The target is a JAB domain-containing protein from Sphingobacterium.

Target sequence: MENYYELNEIKVSYKPAFNLTERPLVNSSAKIAKLLRDIWDDDTIQLFETFKVIFLNAQIKILGVMDIGLGGTDSTPVDVRRIFSTALLCNSVNIILSHNHPSGNLQPSNADRLITSRIIEAGELLNIKVLDHIIITENGYLSFSDEGFM

Starting nanobody, numbered sequentially along the chain: QVQLVESGGGLVQAGDSLRLSCAASGRTKGILVVAWFRQAPGKEREFVAAIQLLVGDTYYADSVRGRFTISKDNAKNTVNLRMNSLKSEDTAIYYCAANKQFNVFEVFLPEIYNYWGQGTQVTVSS

The two are predicted to dock like this:
């Protein structure tokens, strides 16, 4: 007789073996923007939007940088669940949001403002602080925090 | 695209040291992490070490901690794996892998790496 009711088991563990060195200086919007421009793909920054999240620990050391699903030709909703599941798994308590505007226009859209507000609200519930949202272009940047959008 | 080329493999005796190098070419801007994986015959591919290129943070499998060192050589623009105190258990094909995103939870997983080299054989004899 086959066992038709075998139960699946899910175990969650996190045992990273890593040595963190001296942290990058991500304590200002200008330094964050320079880091983002240094890693952003020159070939696509003017072609389509990409949303990146920087995951940070309490000492503002980088725990990860991930692209969150705005590739292609259309605006795609940011996957808030993936942002926070990754943050929780990495023991991140600070995050930085970023995306590019291919047009070069630095002003946040209404959609940018709404998704930022949603992510901040989810972070408040989880005690994960959104430190900033950086819009980056070929030649400039805008910080939501510096400009009072958050 | 990104192409990765490993070099430095070979036959050595237990206790010897060996240095592997990984060179990247093509559209390499935005690579954030480079890792070494290894695969012995009949075994699954296993994580060896990784380096995060923004600030140089390093990650090691427990089996190699203290013996292997991953580093970036800025003069040659390569990522190197220095393997000291080699054991017969270190015999494997060593692969260089890279990605344009990472996080510390998944850095050990081969599934997050989009770019792979063809591998270089390391053989450690008794």
């Amino acid at each position: 007789m086959e066992n038709y009711y075998e139960l699946n088991e899910i175990k969650v563990s996190y045992k990273p073996a890593f040595n963190l060195t001296e942290r990058p200086l991500v304590n200002s919007s200008a330094k964050i923007a320079k880091l983002l421009r240094d890693i952003w793909d020159d070939d696509t920054i003017q072609l389509f939007e990409t949303f990146k999240v920087i995951f940070l620990n309490a000492q503002i050391k980088i725990l990860g940088v991930m692209d969150i699903g705005l590739g292609g030709t259309d605006s795609t909703p940011v996957d808030v669940r993936r942002i926070f599941s990754t943050a929780l798994l990495c023991n991140s308590v600070n995050i930085i949001l970023s995306h590019n505007h291919p047009s070069g226009n630095l002003q946040p859209s209404n959609a940018d403002r709404l998704i930022t507000s949603r992510i901040i609200e989810a972070g408040e519930l989880l005690n994960i602080k959104v430190l900033d949202h950086i819009i980056i272009t070929e030649n400039g940047y805008l910080s939501f925090s510096d400009e009072g959008f958050m | 695209q990104v192409q990765l080329v490993e070099s430095g493999g070979g036959l050595v005796q237990a206790g010897d040291s060996l240095r592997l190098s990984c060179a990247a070419s093509g559209r390499t801007k935005g690579i954030l992490v480079v890792a070494w994986f290894r695969q012995a015959p009949g075994k699954e591919r296993e994580f060896v070490a990784a380096i995060q290129l923004l600030v140089g943070d390093t990650y090691y499998a427990d089996s190699v901690r203290g013996r292997f060192t991953i580093s970036k050589d800025n003069a040659k623009n390569t990522v190197n794996l220095r393997m000291n105190s080699l054991k017969s258990e270190d015999t494997a094909i060593y692969y260089c892998a890279a990605n344009k995103q990472f996080n510390v939870f998944e850095v050990f997983l081969p599934e997050i790496y989009n770019y792979w080299g063809q591998g270089t054989q390391v053989t450690v004899s008794s």

Every structure and binding effect described here is a computed prediction, however plausible, and none has been measured.

## Variant 1: p.Arg27His

The CDR1 change p.Arg27His is predicted to impair binding. The binder's Arg27 lies against Asp43, in an acidic target loop, and forms a salt bridge with it. Histidine, shorter and mostly uncharged, only grazes that aspartate, and the binder's Asn103 also loses contact with target Met66. The missing charge pair is the likely cost, and the starting design remains the incumbent.

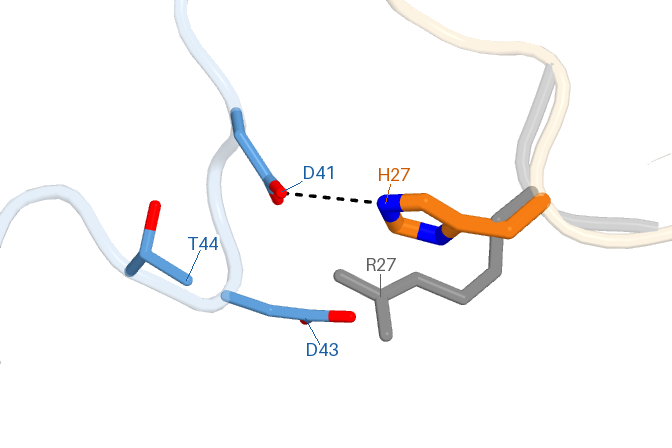
The site of p.Arg27His beside target Asp41, Asp43 and Thr44, with the old side chain in gray, the new one in orange and target residues in blue. Each close-up shows one of several predicted models, with close polar atoms joined by dashes; the description keeps to bonds found in a majority of the models.

## Variant 2: p.Arg27Lys+p.Asp57Met

With p.Arg27Lys+p.Asp57Met, predicted affinity falls sharply. In the incumbent, Asp57 of CDR2 rests on target Leu20 and hydrogen-bonds to Thr21, including its backbone. Methionine is poorly suited to such bonds, while lysine keeps the charge of Arg27 with less reach. The model cannot place this variant reliably, and the loss cannot be assigned to either change.

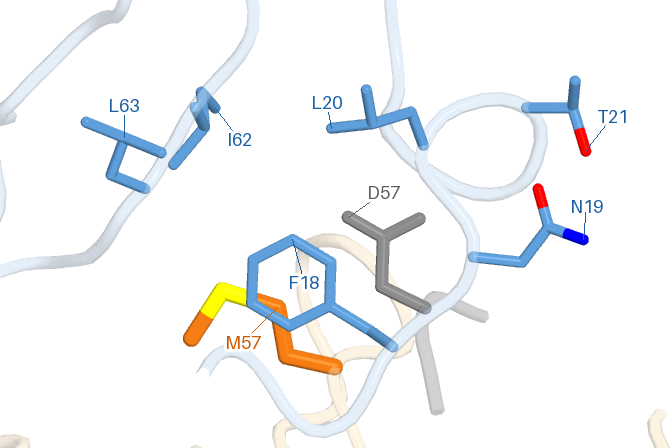
The site of p.Asp57Met, with target Phe18 to Thr21, Ile62 and Leu63.

## Variant 3: p.Arg27Lys+p.Phe102Gln

The pair p.Arg27Lys+p.Phe102Gln is predicted to be strongly deleterious. Phe102, in CDR3, covers Leu63 and Gly64 of a target strand and pairs its backbone with Val65. Glutamine puts a polar amide where the ring meets this nonpolar surface. That could be costly, but no dependable pose emerges, and Lys27 may contribute too.

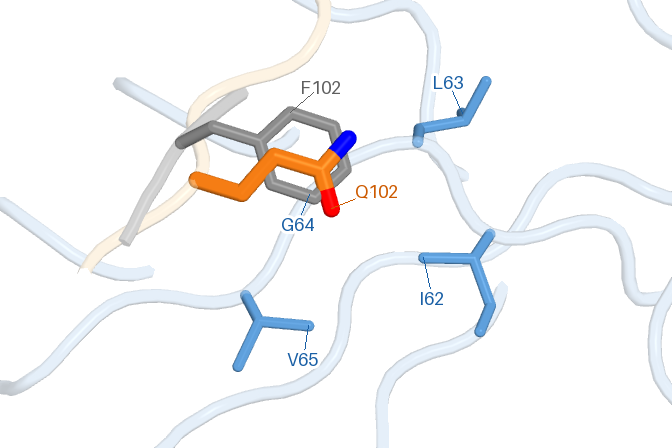
The change p.Phe102Gln, with the variant laid onto the earlier design's pose, beside target Ile62 to Val65.

## Variant 4: p.Gln101Glu

By the model, p.Gln101Glu makes the nanobody far less likely to bind. Gln101 of CDR3 sits against target Met66 and Asp67 and hydrogen-bonds to the Asp67 backbone. Glutamate has nearly the same shape but brings a negative charge toward that aspartate. Repulsion may matter in this setting, though there is no trustworthy pose in which to check it.

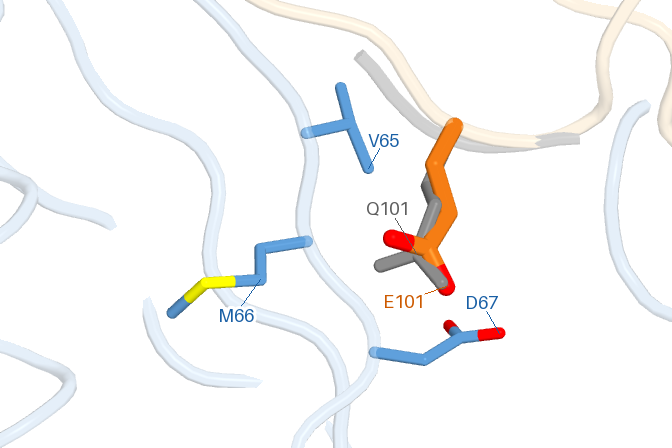
The site of p.Gln101Glu, next to target Val65, Met66 and Asp67.

## Variant 5: p.Asp57Thr+p.Phe105Tyr

Predicted binding is much weaker for p.Asp57Thr+p.Phe105Tyr. Threonine removes the carboxylate from the CDR2 position that bonds to target Thr21. Tyrosine adds a hydroxyl to the CDR3 ring that leans on Leu89, in a target helix. Either could upset the fit, and the predicted complex is too uncertain to show how.

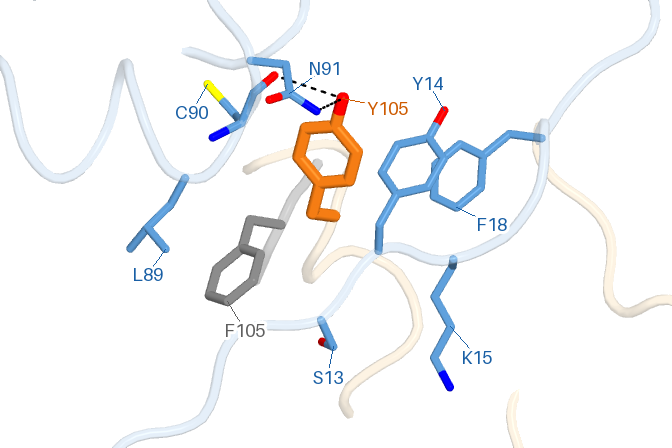
The site of p.Phe105Tyr, with target Ser13 to Lys15, Phe18 and Leu89 to Asn91.

## Variant 6: p.Asn103Leu

The CDR3 change p.Asn103Leu is predicted to be neutral. Asn103 touches target Met66, Thr86 and Cys90; leucine keeps Met66 and Thr86 and reaches target Phe55 instead of Cys90. A nonpolar side chain suits these surroundings, but the binder's Gln101 loses Met66 and its Val104 loses Cys90. Gains and losses seem to cancel, and the starting design is still the incumbent.

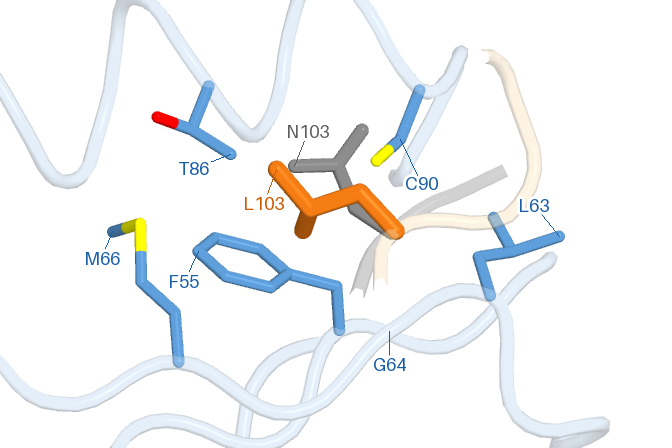
The site of p.Asn103Leu, among target Phe55, Leu63, Gly64, Met66, Thr86 and Cys90.

## Variant 7: p.Val55Glu+p.Gln101Glu

With p.Val55Glu+p.Gln101Glu, predicted affinity rises, and this variant becomes the incumbent. The binder's Val55, in CDR2, lay against target Arg23 and Pro24. Glu55 sits instead on the strand residues Lys61 and Ile62, forming a salt bridge with the lysine and a hydrogen bond to the isoleucine backbone. The binder's Asp57 gains contact with target Pro16 and its Phe102 with Ile62, while its Val104 loses Cys90.

Glu101 keeps the contacts that glutamine made, despite the nearby like charge of target Asp67. This variant differs from variant 4 only at position 55, so Glu55 accounts for the rescue, probably by anchoring CDR2 in a new position. Whether Glu101 now helps or is merely tolerated is unknown. Both changes are carried forward.

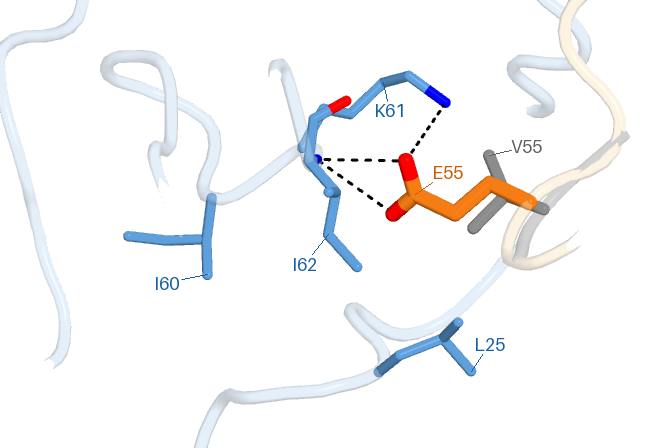
The change p.Val55Glu, with the old binder laid onto the new pose, beside target Leu25, Ile60, Lys61 and Ile62.

## Variant 8: p.Arg27Gly+p.Asp57Leu

The combination p.Arg27Gly+p.Asp57Leu is predicted to impair binding severely. In the new incumbent, Arg27 forms salt bridges with target Asp41 and Asp43, whereas glycine makes no lasting contact. Asp57 now lies on target Tyr14 and Pro16, hydrogen-bonds to Tyr14 and the Ala17 backbone, and pairs with Lys61. Leucine merely brushes target Ile62.

The damage spreads: Glu55 loses its salt bridge, and the framework residues Phe47 and Tyr60 lose their holds on target Val12 and Ser13. Two charged anchors disappear together, so their separate costs are unknown.

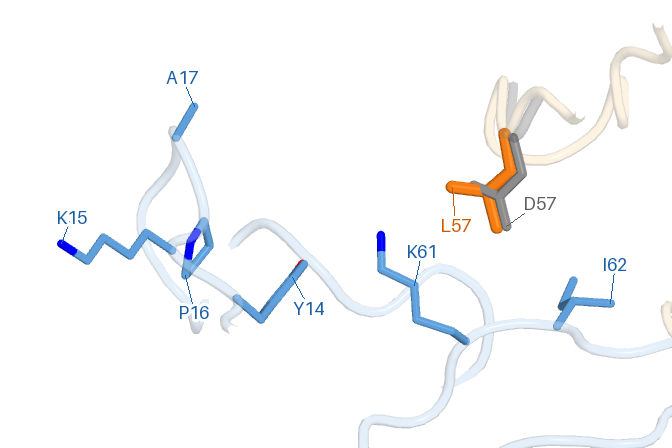
The site of p.Asp57Leu, with target Tyr14 to Ala17, Lys61 and Ile62.

## Variant 9: p.Leu32Pro+p.Phe105Leu

Predicted affinity drops steeply with p.Leu32Pro+p.Phe105Leu. Leu32 of CDR1 bridges target Ile39, in a helix, and Val65, in a strand; proline holds neither. At binder position 105, leucine still touches target Leu89 and Cys90, as phenylalanine did.

The binder's Lys29 and Thr58 lose hydrogen bonds to the backbones of target Trp40 and Lys15. Its Leu54 gains Ile39, and Glu101 trades its closeness to Asp67 for a salt bridge with target Arg82, evidently without making up the deficit. Proline may distort CDR1, but the smaller Leu105 cannot be ruled out as a cause.

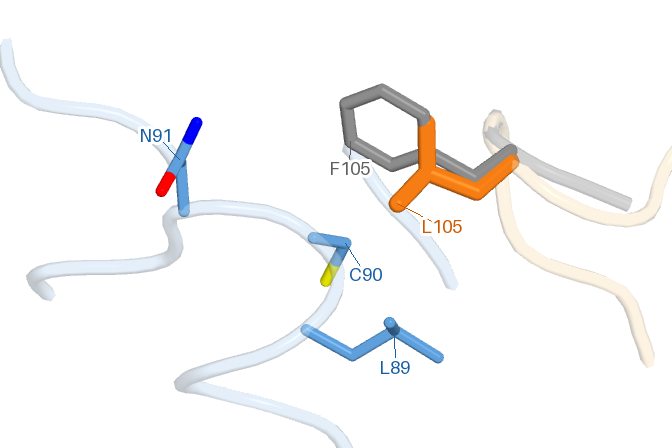
The site of p.Phe105Leu, against target Leu89, Cys90 and Asn91.

## Variant 10: p.Leu32Ile+p.Leu54Met

The conservative pair p.Leu32Ile+p.Leu54Met is predicted to be deleterious. Ile32 retains target Ile39 and Val65. In CDR2, Met54 keeps leucine's contacts with target Leu35 and Ile62 and extends to Ile39 and Val65, while the binder's Phe108 picks up target Ile10. However, Lys29 again loses its bond to the target Trp40 backbone. Crowding between the two new side chains is possible, but the contacts do not clearly explain the result: touching more residues need not mean fitting better.

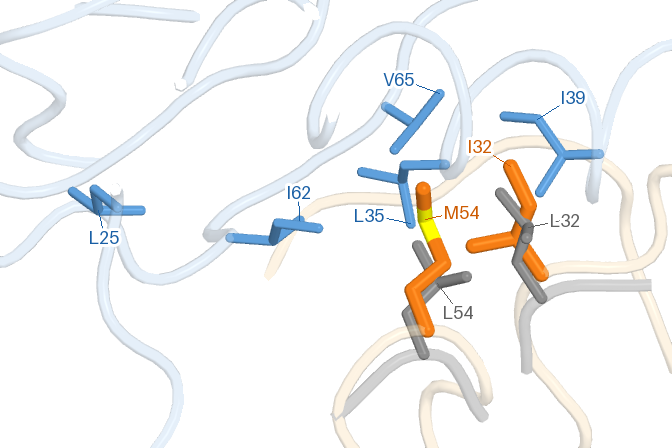
The sites of p.Leu54Met and p.Leu32Ile, with target Leu25, Leu35, Ile39, Ile62 and Val65.

## Variant 11: p.Leu54Val+p.Glu106Ile

By the model, p.Leu54Val+p.Glu106Ile is less likely to bind than the incumbent. Val54 still meets target Leu35 and Ile62. Glu106, in CDR3, only skims target Leu89, and isoleucine finds no stable partner. Nearby, the binder's Phe102 loses target Ile62 and its Asn103 loses Cys90. CDR3 may be seated less snugly, though either change could be responsible.

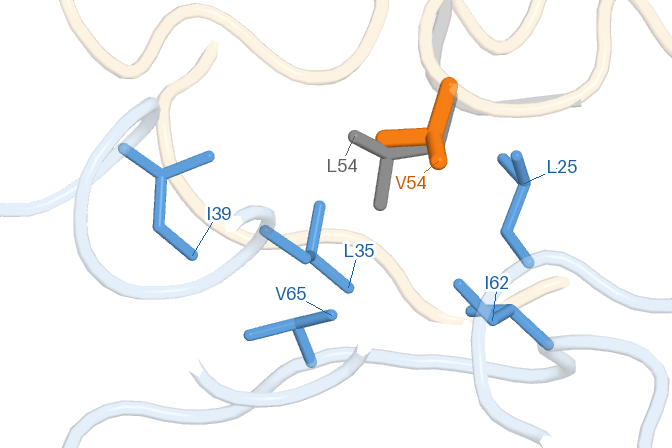
The site of p.Leu54Val, with target Leu25, Leu35, Ile39, Ile62 and Val65.

## Variant 12: p.Glu101Lys

Predicted binding is far weaker with p.Glu101Lys. A positive charge beside target Asp67 might look attractive, yet lysine touches it without forming a salt bridge. It also gives up the contact with Met66 and the hydrogen bond to the Asp67 backbone, and the binder's Asn103 loses target Cys90. Glutamine and glutamate can both make that backbone bond, which suggests that shape and hydrogen bonding count for more here than opposite charge.

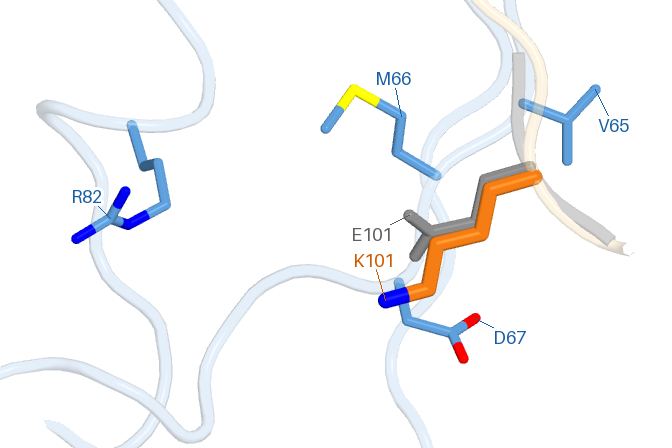
The site of p.Glu101Lys, with target Val65, Met66, Asp67 and Arg82.

## Variant 13: p.Glu55Trp

The change p.Glu55Trp is predicted to be highly deleterious. Tryptophan cannot replace glutamate's salt bridge with target Lys61, and its bulky ring may not fit where glutamate bonds to the Ile62 backbone. The model settles on no convincing pose, so the effects of charge and size cannot be separated.

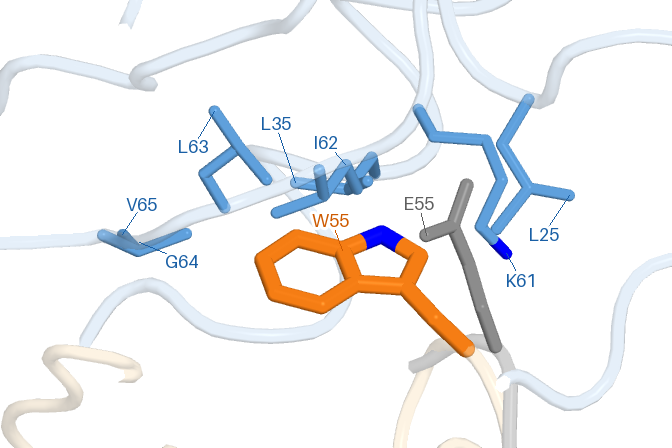
The change p.Glu55Trp, with the variant laid onto the earlier design's pose, near target Leu25, Leu35 and Lys61 to Val65.

## Variant 14: p.Glu55Gln

With p.Glu55Gln, predicted affinity falls. Glutamine preserves the contact and backbone hydrogen bond with target Ile62, but leaves Lys61 and touches Arg23. The binder's Asp57 also loses target Pro16, and its Tyr60 loses a hydrogen bond to Ser13. Because glutamine matches glutamate in size, this is good evidence that the negative charge itself helps hold CDR2 in place.

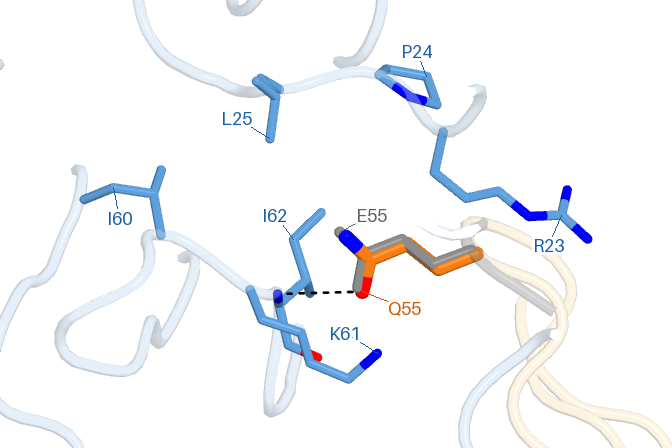
The site of p.Glu55Gln, with target Arg23 to Leu25 and Ile60 to Lys61 and Ile62.

## Variant 15: p.Asn103Leu

Made on the incumbent carrying Glu55 and Glu101, p.Asn103Leu is predicted to improve binding, and it is carried forward. Here Asn103 touches only target Cys90, while leucine reaches target Phe55, Gly64, Met66 and Thr86, filling a largely nonpolar space between strands and helix.

The same change was neutral in variant 6. Asparagine contributes less in the present pose, and the binder's neighbouring residues lose nothing this time, which probably explains the difference. The value of a change depends on its background.

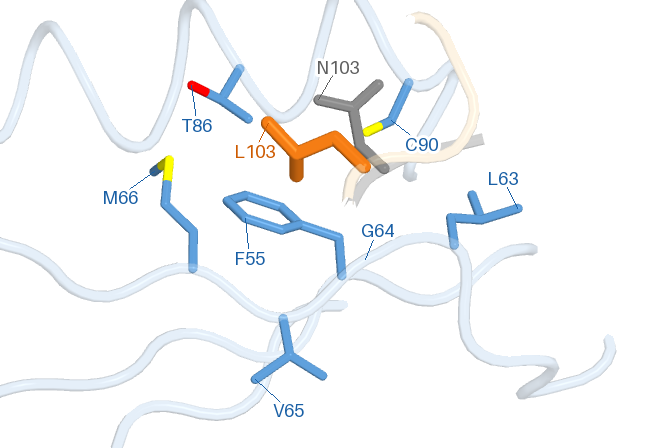
The site of p.Asn103Leu, among target Phe55, Leu63 to Met66, Thr86 and Cys90.

## Variant 16: p.Phe102His

The change p.Phe102His is predicted to weaken binding greatly. Phe102 spreads over target Ile62, Leu63 and Gly64 while its backbone bonds to Val65. Histidine is also aromatic, but smaller and more polar, and no credible complex is obtained. Together with variant 3, this suggests that the site needs a large nonpolar face.

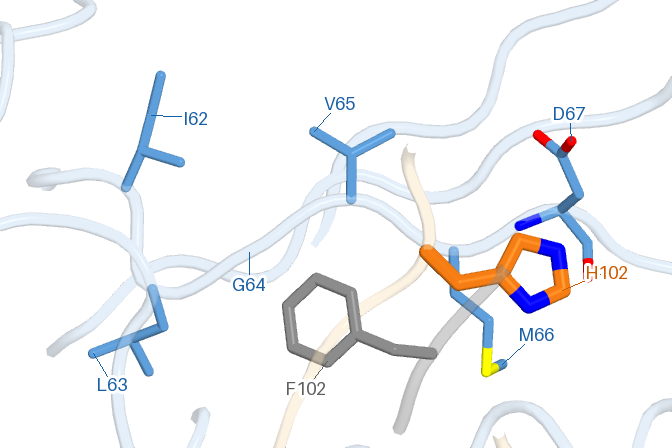
The site of p.Phe102His, along target Ile62 to Asp67.

## The resulting design

The best design overall is variant 15, which carries p.Val55Glu+p.Gln101Glu+p.Asn103Leu. Its predicted binding is far stronger than that of the starting nanobody, and its interface is modelled with confidence.

Its sequence is: QVQLVESGGGLVQAGDSLRLSCAASGRTKGILVVAWFRQAPGKEREFVAAIQLLEGDTYYADSVRGRFTISKDNAKNTVNLRMNSLKSEDTAIYYCAANKEFLVFEVFLPEIYNYWGQGTQVTVSS

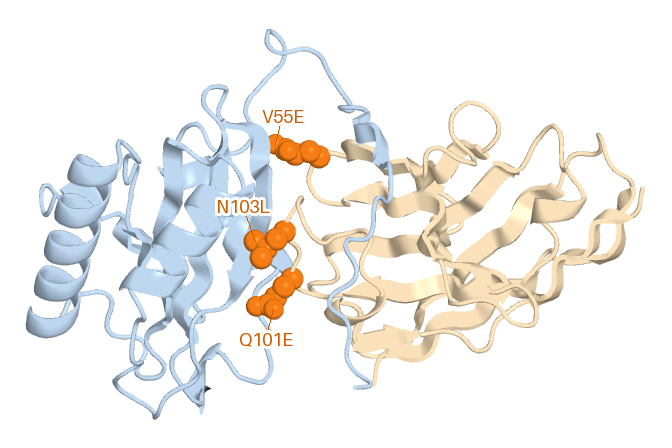
The whole final complex, with the target in pale blue, the binder in pale orange and the side chains that differ from the start as orange spheres.

## What this target asks of a binder

The predictions favor a nonpolar core along the target strand from Ile62 to Met66. The binder's Phe102 and Val104 pair their backbones with this strand, Leu103 fills the space toward target Phe55 and Thr86, and Phe105 covers Leu89 and Cys90. Binder Leu32 and Leu54 meet the helical face at target Ile39 and Leu35. Every variant altering either leucine fared worse, though always with a second change present.

Around that core, the model favors matched charges. Acidic side chains at binder positions 55 and 57 engage target Lys61, while Arg27 and Lys29 meet the acidic loop from target Asp41 to Asp43. The backbones of binder Thr58, Tyr60 and Asp62 pair with target Lys15, Ser13 and Lys11. Position 101 appears to need a side chain that bonds to the target Asp67 backbone, and glutamate there succeeded only alongside Glu55.

The predictions argue against removing the charge at binder positions 27 or 55, placing a polar residue at 102, or putting lysine at 101 just because an aspartate is near. Replacing Asp57 or introducing proline at 32 also looks risky, although neither was tested alone.